Engineer: How does a nanobody hold a surface where nonpolar side chains lie among charges of both signs and exposed backbone? Our target is a bacterial PIN domain-containing protein.

Target sequence: MSRHALVLDANILVRAVLGQRVFKLLDAHYRTTAFFAPDDAFADAAKYLPALFARRGLDWAAGANVLARLPALIQCVEESVYGEFEIQARQRIRDVRDWPVLASALALDCPVWTEDQDFFGSGVATWTTSTVTMYLTDTAK

Starting nanobody: QVQLVESGGALVQPGGSLRLSCAASGFAVRDFASRWYRQAPGKEREWVAGMGISSDIISYEDSVKGRFTISRDDARNTVYLQMNSLKPEDTAVYYCNVIGSKSYWGQGTQVTVSS

Co-folded model of the target and the binder:
Amino acid sequence: MSRHALVLDANILVRAVLGQRVFKLLDAHYRTTAFFAPDDAFADAAKYLPALFARRGLDWAAGANVLARLPALIQCVEESVYGEFEIQARQRIRDVRDWPVLASALALDCPVWTEDQDFFGSGVATWTTSTVTMYLTDTAK
Amino acid sequence: QVQLVESGGALVQPGGSLRLSCAASGFAVRDFASRWYRQAPGKEREWVAGMGISSDIISYEDSVKGRFTISRDDARNTVYLQMNSLKPEDTAVYYCNVIGSKSYWGQGTQVTVSS
């Protein structure tokens, strides 16, 4: 069975912890789609989530438990893999802080799952949460 | 443990064909993007062909398009490179590389195209 692949940015990781929609999509599809995120995106999510939970009055202990479960669904791409694509990725995106996500997608030759418009025009296909189900359930190409 | 082993390299005449194999153990090739590189004597290693994790995503370096075909057999856990219409400039050590959360390389197999 042919397998799809998809690289997630840090915001998608954050959404997976904050709500249920993204997490449920990951849990439903991880056997048929290979989900990836660079180590940098995991680090960013872990950095920003506690303050975000505090601002919203949410229980960070519960959020931390969800974050700890994400590596069972999403494979972490080591810098040694995506680092080879740093120059190409930096040349293609407006916000250079997003280069590890784009570099991972270039390395793995797959689309990005993101809500961020910075990836548009990068030469890599992008899917938003509202559209990604079309990609995840596509069995004919 | 984890291992990639290339085979199938040989001495062939111009216009000939070869099929290279890249057998994997310790992981499933269907979970990785796959690539073939080659390195001629005195030159830097160059990318030749690639297949995404989805086997529908395939690309080739311009000089090999139409002559080389990358493929993958998930049941045999093996990546292939079919090389047709071989030319002397195809002479090189051919390397298999797979990329996912980590990157793995094989040891290479020598292809020599000479009359």
């Amino acid at each position: 069975m042919s397998r799809h692949a998809l690289v997630l940015d840090a915001n998608i990781l954050v959404r997976a912890v904050l709500g249920q929609r993204v997490f449920k999509l990951l849990d439903a599809h991880y056997r048929t789609t290979a989900f990836f995120a660079p180590d940098d995106a995991f680090a960013d999510a872990a950095k920003y989530l506690p303050a975000l939970f505090a601002r919203r009055g949410l229980d960070w202990a519960a959020g931390a438990n969800v974050l700890a479960r994400l590596p069972a669904l999403i494979q972490c791409v080591e810098e040694s893999v995506y680092g080879e694509f740093e120059i190409q990725a930096r040349q293609r995106i407006r916000d250079v802080r997003d280069w590890p996500v784009l570099a991972s997608a270039l390395a793995l030759d797959c689309p990005v799952w993101t809500e961020d418009q910075d990836f548009f025009g990068s030469g890599v296909a992008t899917w938003t949460t509202s559209t990604v189900t079309m990609y995840l359930t596509d069995t004919a190409k | 443990q984890v291992q990639l082993v290339e085979s199938g390299g040989a001495l062939v005449q111009p216009g000939g064909s070869l099929r290279l194999s890249c057998a994997a153990s310790g992981f499933a090739v269907r979970d990785f993007a796959s690539r073939w590189y080659r390195q001629a004597p005195g030159k830097e290693r160059e990318w030749v062909a690639g297949m995404g994790i989805s086997s529908d995503i395939i690309s080739y370096e311009d000089s090999v398009k139409g002559r080389f075909t990358i493929s993958r057999d998930d049941a045999r856990n093996t990546v292939y490179l079919q090389m047709n219409s071989l030319k002397p400039e195809d002479t090189a050590v051919y390397y298999c590389n797979v990329i996912g959360s980590k990157s793995y390389w094989g040891q290479g197999t020598q292809v020599t195209v000479s009359s």

Analyst: All structures and binding outcomes here are computational estimates, and none has been measured. At the start, in the binder's CDR1, D31 forms a salt bridge with target R3, R30 lies near that same positive charge, and R35 hydrogen bonds to the backbone of target A107. In CDR2, I53 rests against target A5 and F36, while S54 hydrogen bonds to target S2 and R3. In CDR3, S101 and K102 engage target E78.

Engineer: For the first trial, rate I99W as an edit to the binder.

Analyst: Very harmful to binding, the prediction says. Binder I99 in CDR3 grazes target V81, A107 and L108. Tryptophan gives no reliable pose, perhaps because its rings need more room than this nonpolar patch offers.

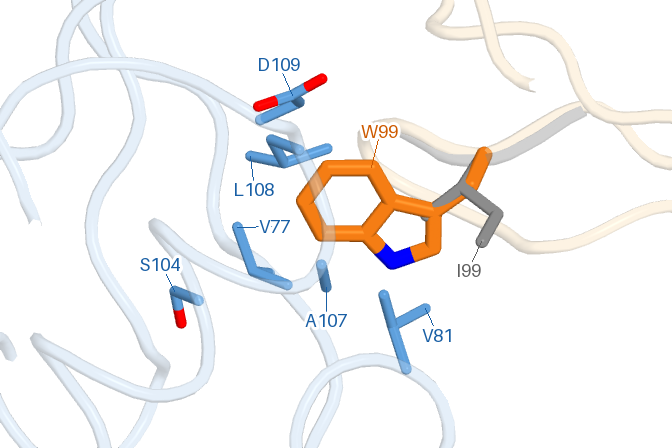
I99W is overlaid on the earlier pose near target V81, A107 and L108, with the old side chain gray, the new one orange and target residues blue. The close-ups each come from a single predicted structure, whose polar contacts are dashed; the text counts only contacts that most of the models share.

Engineer: Does S55T strengthen binding?

Analyst: Yes, predicted binding strengthens, and T55 enters the working design. This CDR2 position goes from brushing target S2 to hydrogen bonding with it through the binder's backbone. Binder R35 loses its bond to target A107, however, so the contacts don't clearly explain the gain.

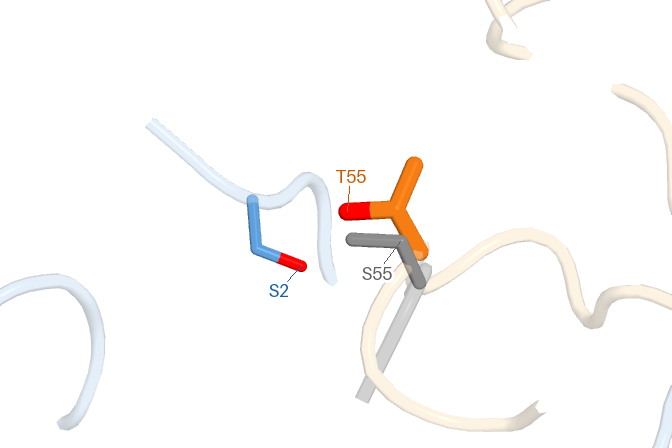
S55T is shown beside target S2.

Engineer: Do S54N and K102F together reduce affinity?

Analyst: No, predicted affinity increases, and both are kept. Binder position 54 trades its hydrogen bonds for light contact with target S2, R3, H4 and A140. Binder F102 still lies against target E78, without lysine's salt bridge. Losing these bonds doesn't explain an improvement, and neither edit can be credited alone.

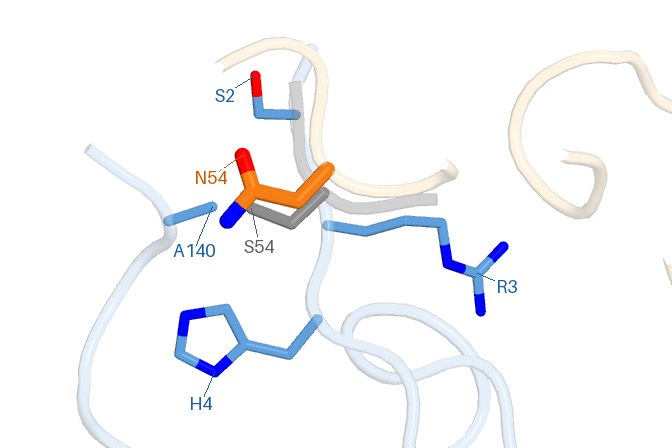
S54N is shown with target S2, R3, H4 and A140.

Engineer: Following G100Y, how does the binder compare with the working design?

Analyst: It is predicted to bind far worse. Binder G100 in CDR3 skims target F36, V77, V81 and L108. Tyrosine might seem suited to such nonpolar neighbours, but no dependable complex emerges, possibly for lack of space.

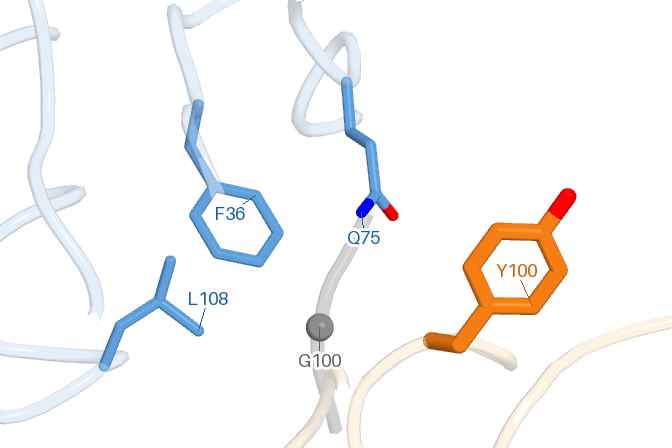
G100Y is overlaid on the earlier pose near target F36, Q75 and L108.

Engineer: Rate the combination of I53Y, N54T and S101N.

Analyst: Most likely very harmful, by the prediction. Binder I53 packs against target R3, A5 and F36, binder N54 makes only glancing contacts, and binder S101 shares a backbone hydrogen bond with target E78. The variant has no trustworthy pose. Tyrosine could crowd isoleucine's site, but the edits can't be separated.

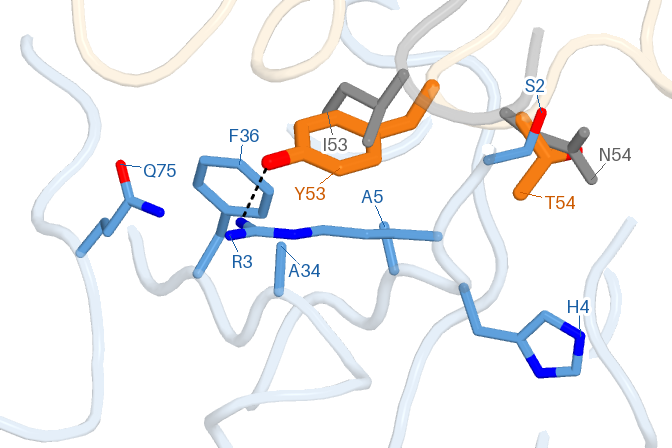
I53Y and N54T are shown near target S2, R3, A5 and F36.

Engineer: Do D56W and S101K strengthen binding?

Analyst: No, computed binding gets much weaker. Binder D56 in CDR2 lies against target K141, and binder S101 pairs with the backbone of target E78. Both replacements add bulk and alter charge, but the variant's placement is too uncertain to show what goes amiss.

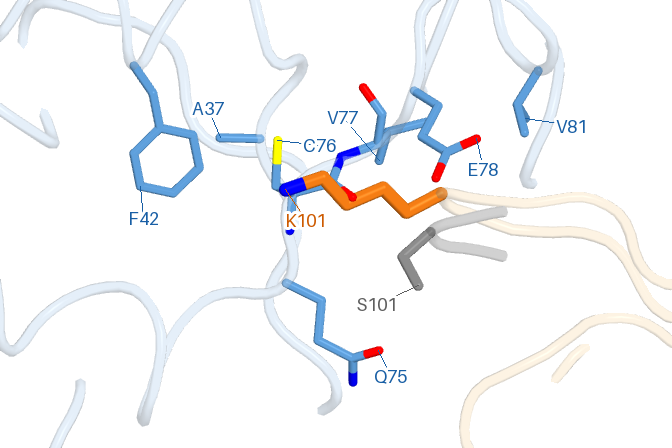
S101K is overlaid on the earlier pose near target C76, V77 and E78.

Engineer: Do A33M, D56H and I57N reduce affinity?

Analyst: No, modelled affinity increases, and all three join the working design. In CDR1, A33 has no steady contact, whereas M33 reaches target L108, a natural partner for a flexible nonpolar chain. Binder H56 stays against target K141 and adds hydrogen bonds to its backbone and to target S2. Binder N54 also gains a bond to that serine, while binder position 57 still just grazes target D109. Either packing or hydrogen bonding could contribute.

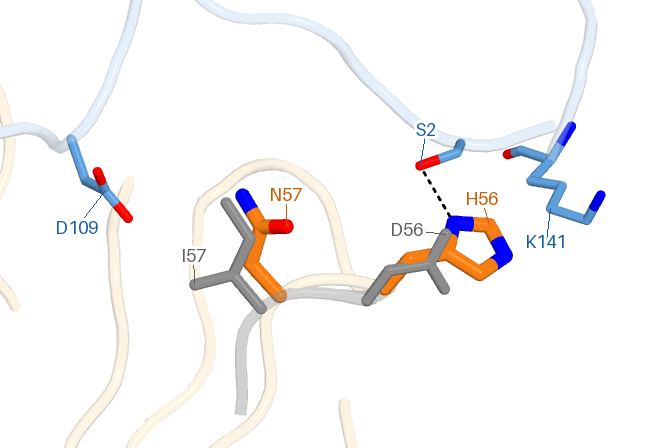
D56H and I57N are shown with target S2, D109 and K141.

Engineer: After D31I, G100I and S101I, how does the binder compare?

Analyst: It is expected to bind far worse than the working design, and has no credible pose. Binder D31 pairs with target R3 and hydrogen bonds to target Q75, which isoleucine's side chain cannot do. The CDR3 edits put branched bulk near target V77 and E78. Any of these might be responsible.

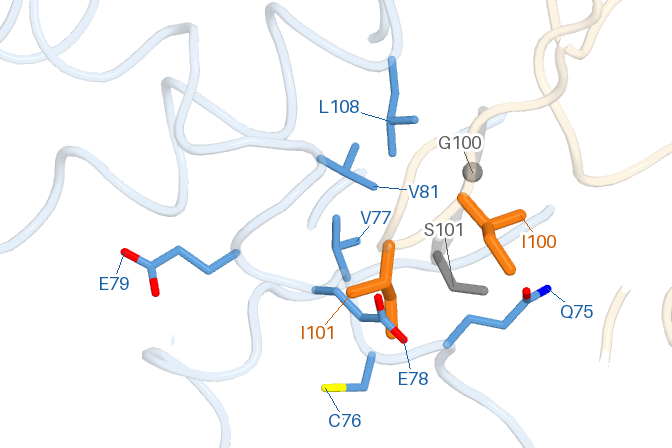
S101I and G100I are overlaid on the earlier pose near target V77, E78, V81 and L108.

Engineer: Rate G100A on its own.

Analyst: Very harmful to predicted binding. Even adding a methyl where binder G100 skims target F36 and L108 leaves no reliable pose. I infer either a very close fit or a loop shape that needs glycine's backbone freedom.

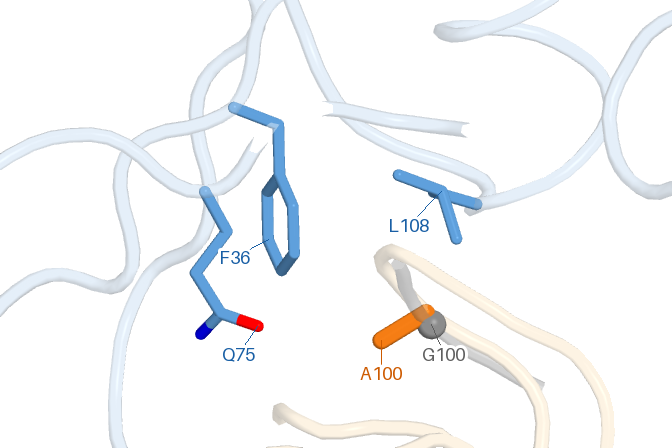
G100A is shown with target F36, Q75 and L108.

Engineer: Does N57Y strengthen binding?

Analyst: No, predicted binding gets much weaker. Binder N57 in CDR2 lightly touches target D109, and tyrosine instead brushes target K141. Such faint contacts don't account for so large a loss.

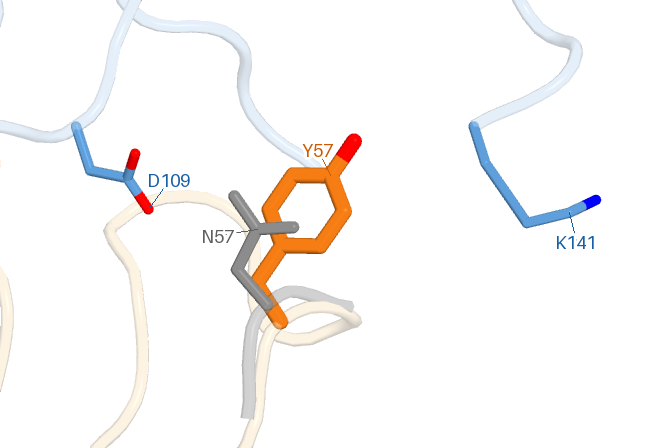
N57Y is shown with target D109 and K141.

Engineer: Do N57V, S101A and F102D reduce affinity?

Analyst: Yes, computed affinity falls sharply. Beforehand, binder N57 borders target D109, and binder S101 and F102 hold target E78; afterwards, the pose is uncertain. Aspartate could repel that glutamate, unlike lysine or phenylalanine, though this trial doesn't isolate it.

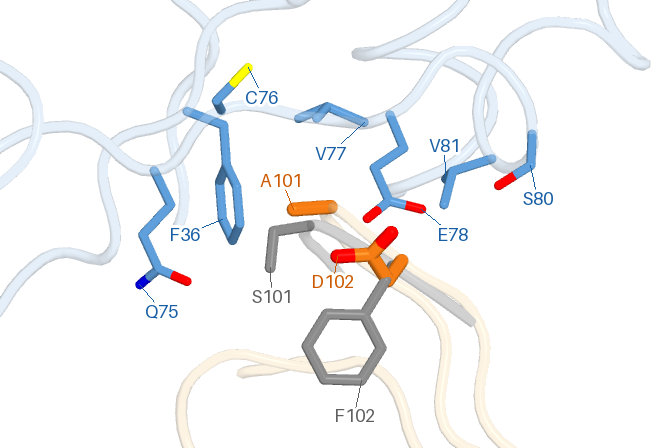
S101A and F102D are overlaid on the earlier pose near target V77, E78 and S80.

Engineer: Following M33S, how does the binder compare with the working design?

Analyst: It binds far worse in the prediction. Serine hardly reaches target L108, where methionine packs, and binder R30 loses a backbone hydrogen bond to target R3. Since alanine also lacks steady contact here, nonpolar reach probably matters.

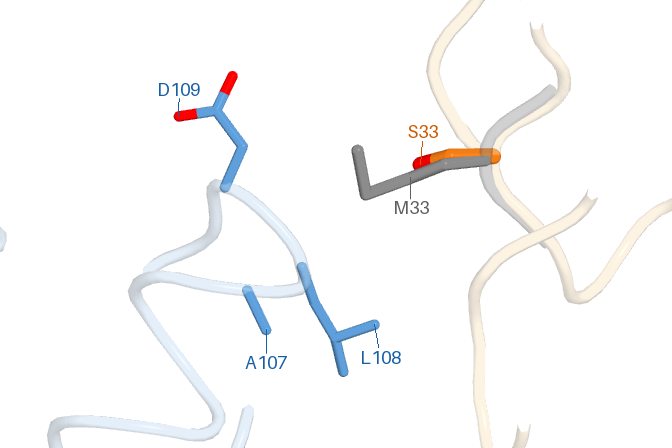
M33S is shown with target A107, L108 and D109.

Engineer: Rate I53R with N54R.

Analyst: The pair is predicted to be very harmful. Binder I53 covers target A5 and F36, and binder N54 now hydrogen bonds to target S2 and the backbone of R3. The arginines yield no convincing complex, plausibly because long cations suit neither a nonpolar patch nor a neighbouring arginine.

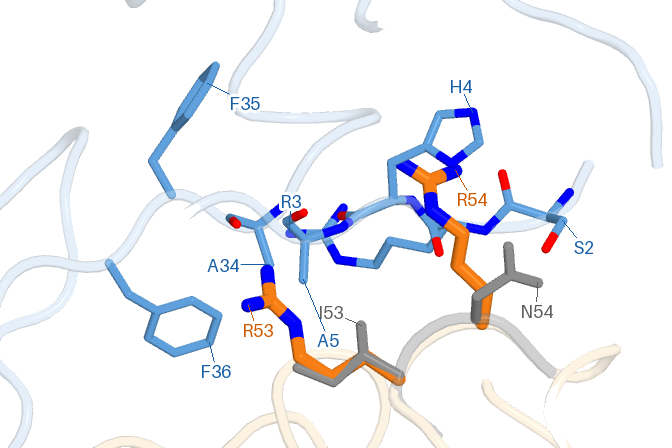
I53R and N54R are overlaid on the earlier pose near target S2, R3, A5 and F36.

Engineer: Do N54S, T55S and H56D strengthen binding?

Analyst: No, predicted binding stays about the same, and the working design is unchanged. Binder position 54 loses its hydrogen bonds, and position 55 only brushes target S2 either way. Binder D56 still bonds to target S2 and lies against target K141, though the bond to that lysine's backbone goes. As a group, the starting residues seem to serve about equally well here.

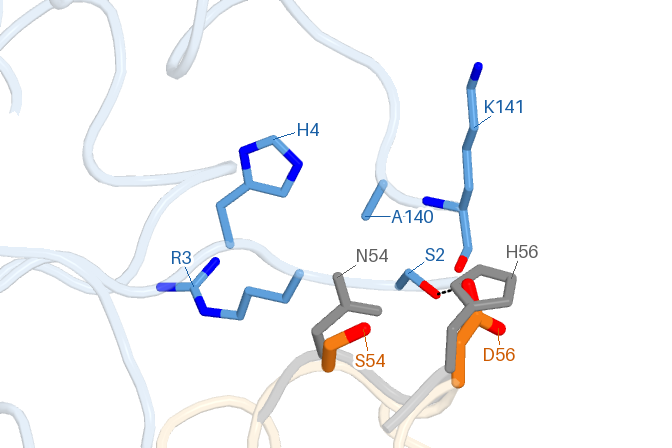
N54S and H56D are shown near target S2, R3 and K141.

Engineer: Do D31H, N57K and S101N reduce affinity?

Analyst: Yes, modelled affinity drops steeply. The edits remove the binder's negative charge beside target R3, add a positive one near target D109, and enlarge the residue paired with target E78. Without a dependable pose, losing the salt bridge is only one possible cause.

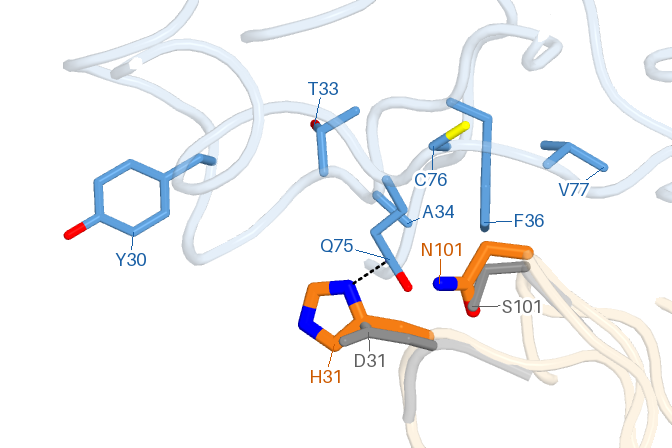
S101N and D31H are shown near target F36, Q75, C76 and V77.

Engineer: With G100V, how does the binder compare?

Analyst: It is predicted to bind far worse than the working design. Binder G100's light contact with target F36 and L108 gives way to an unresolved pose, as with alanine and tyrosine, suggesting again that a side chain is poorly tolerated here.

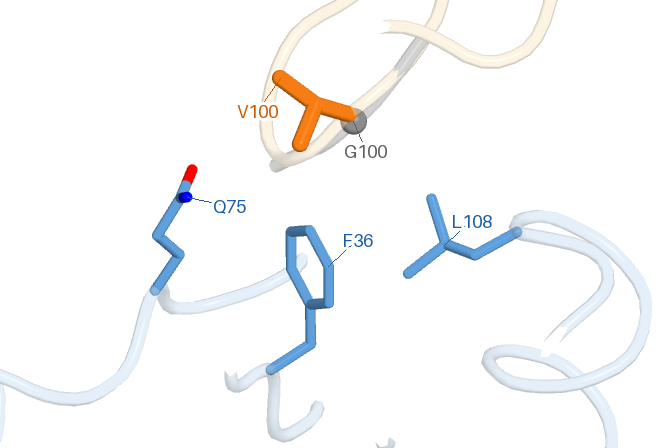
G100V is shown with target F36, Q75 and L108.

Engineer: Which design comes out best overall?

Analyst: The one carrying A33M, S54N, S55T, D56H, I57N and K102F. It is predicted to bind far better than the start, with a confidently modelled interface.

Final sequence: QVQLVESGGALVQPGGSLRLSCAASGFAVRDFMSRWYRQAPGKEREWVAGMGINTHNISYEDSVKGRFTISRDDARNTVYLQMNSLKPEDTAVYYCNVIGSFSYWGQGTQVTVSS

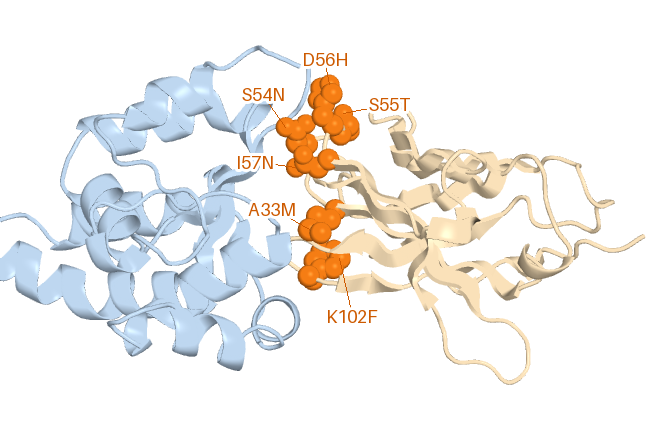
The final complex shows the target in pale blue and the binder in pale orange, with side chains that differ from the start as orange spheres.

Engineer: What does this target want from a binder?

Analyst: The predictions favor nonpolar packing bordered by polar bonds. Single edits give the clearest support to binder M33 reaching target L108 and to glycine at binder position 100. The favored design also sets aliphatic I53 against target A5 and F36, acidic D31 against target R3 and Q75, and small S101 and aromatic F102 against target E78, although those binder positions change only in combinations. Binder positions 54 to 56 accept either of two modestly sized polar sets near target S2 and K141.

On the binder, the predictions argue against a side chain at 100, tryptophan at 99, tyrosine at 57 and serine at 33. Less certainly, they discourage replacing D31, I53 or S101, or putting an acid at 102.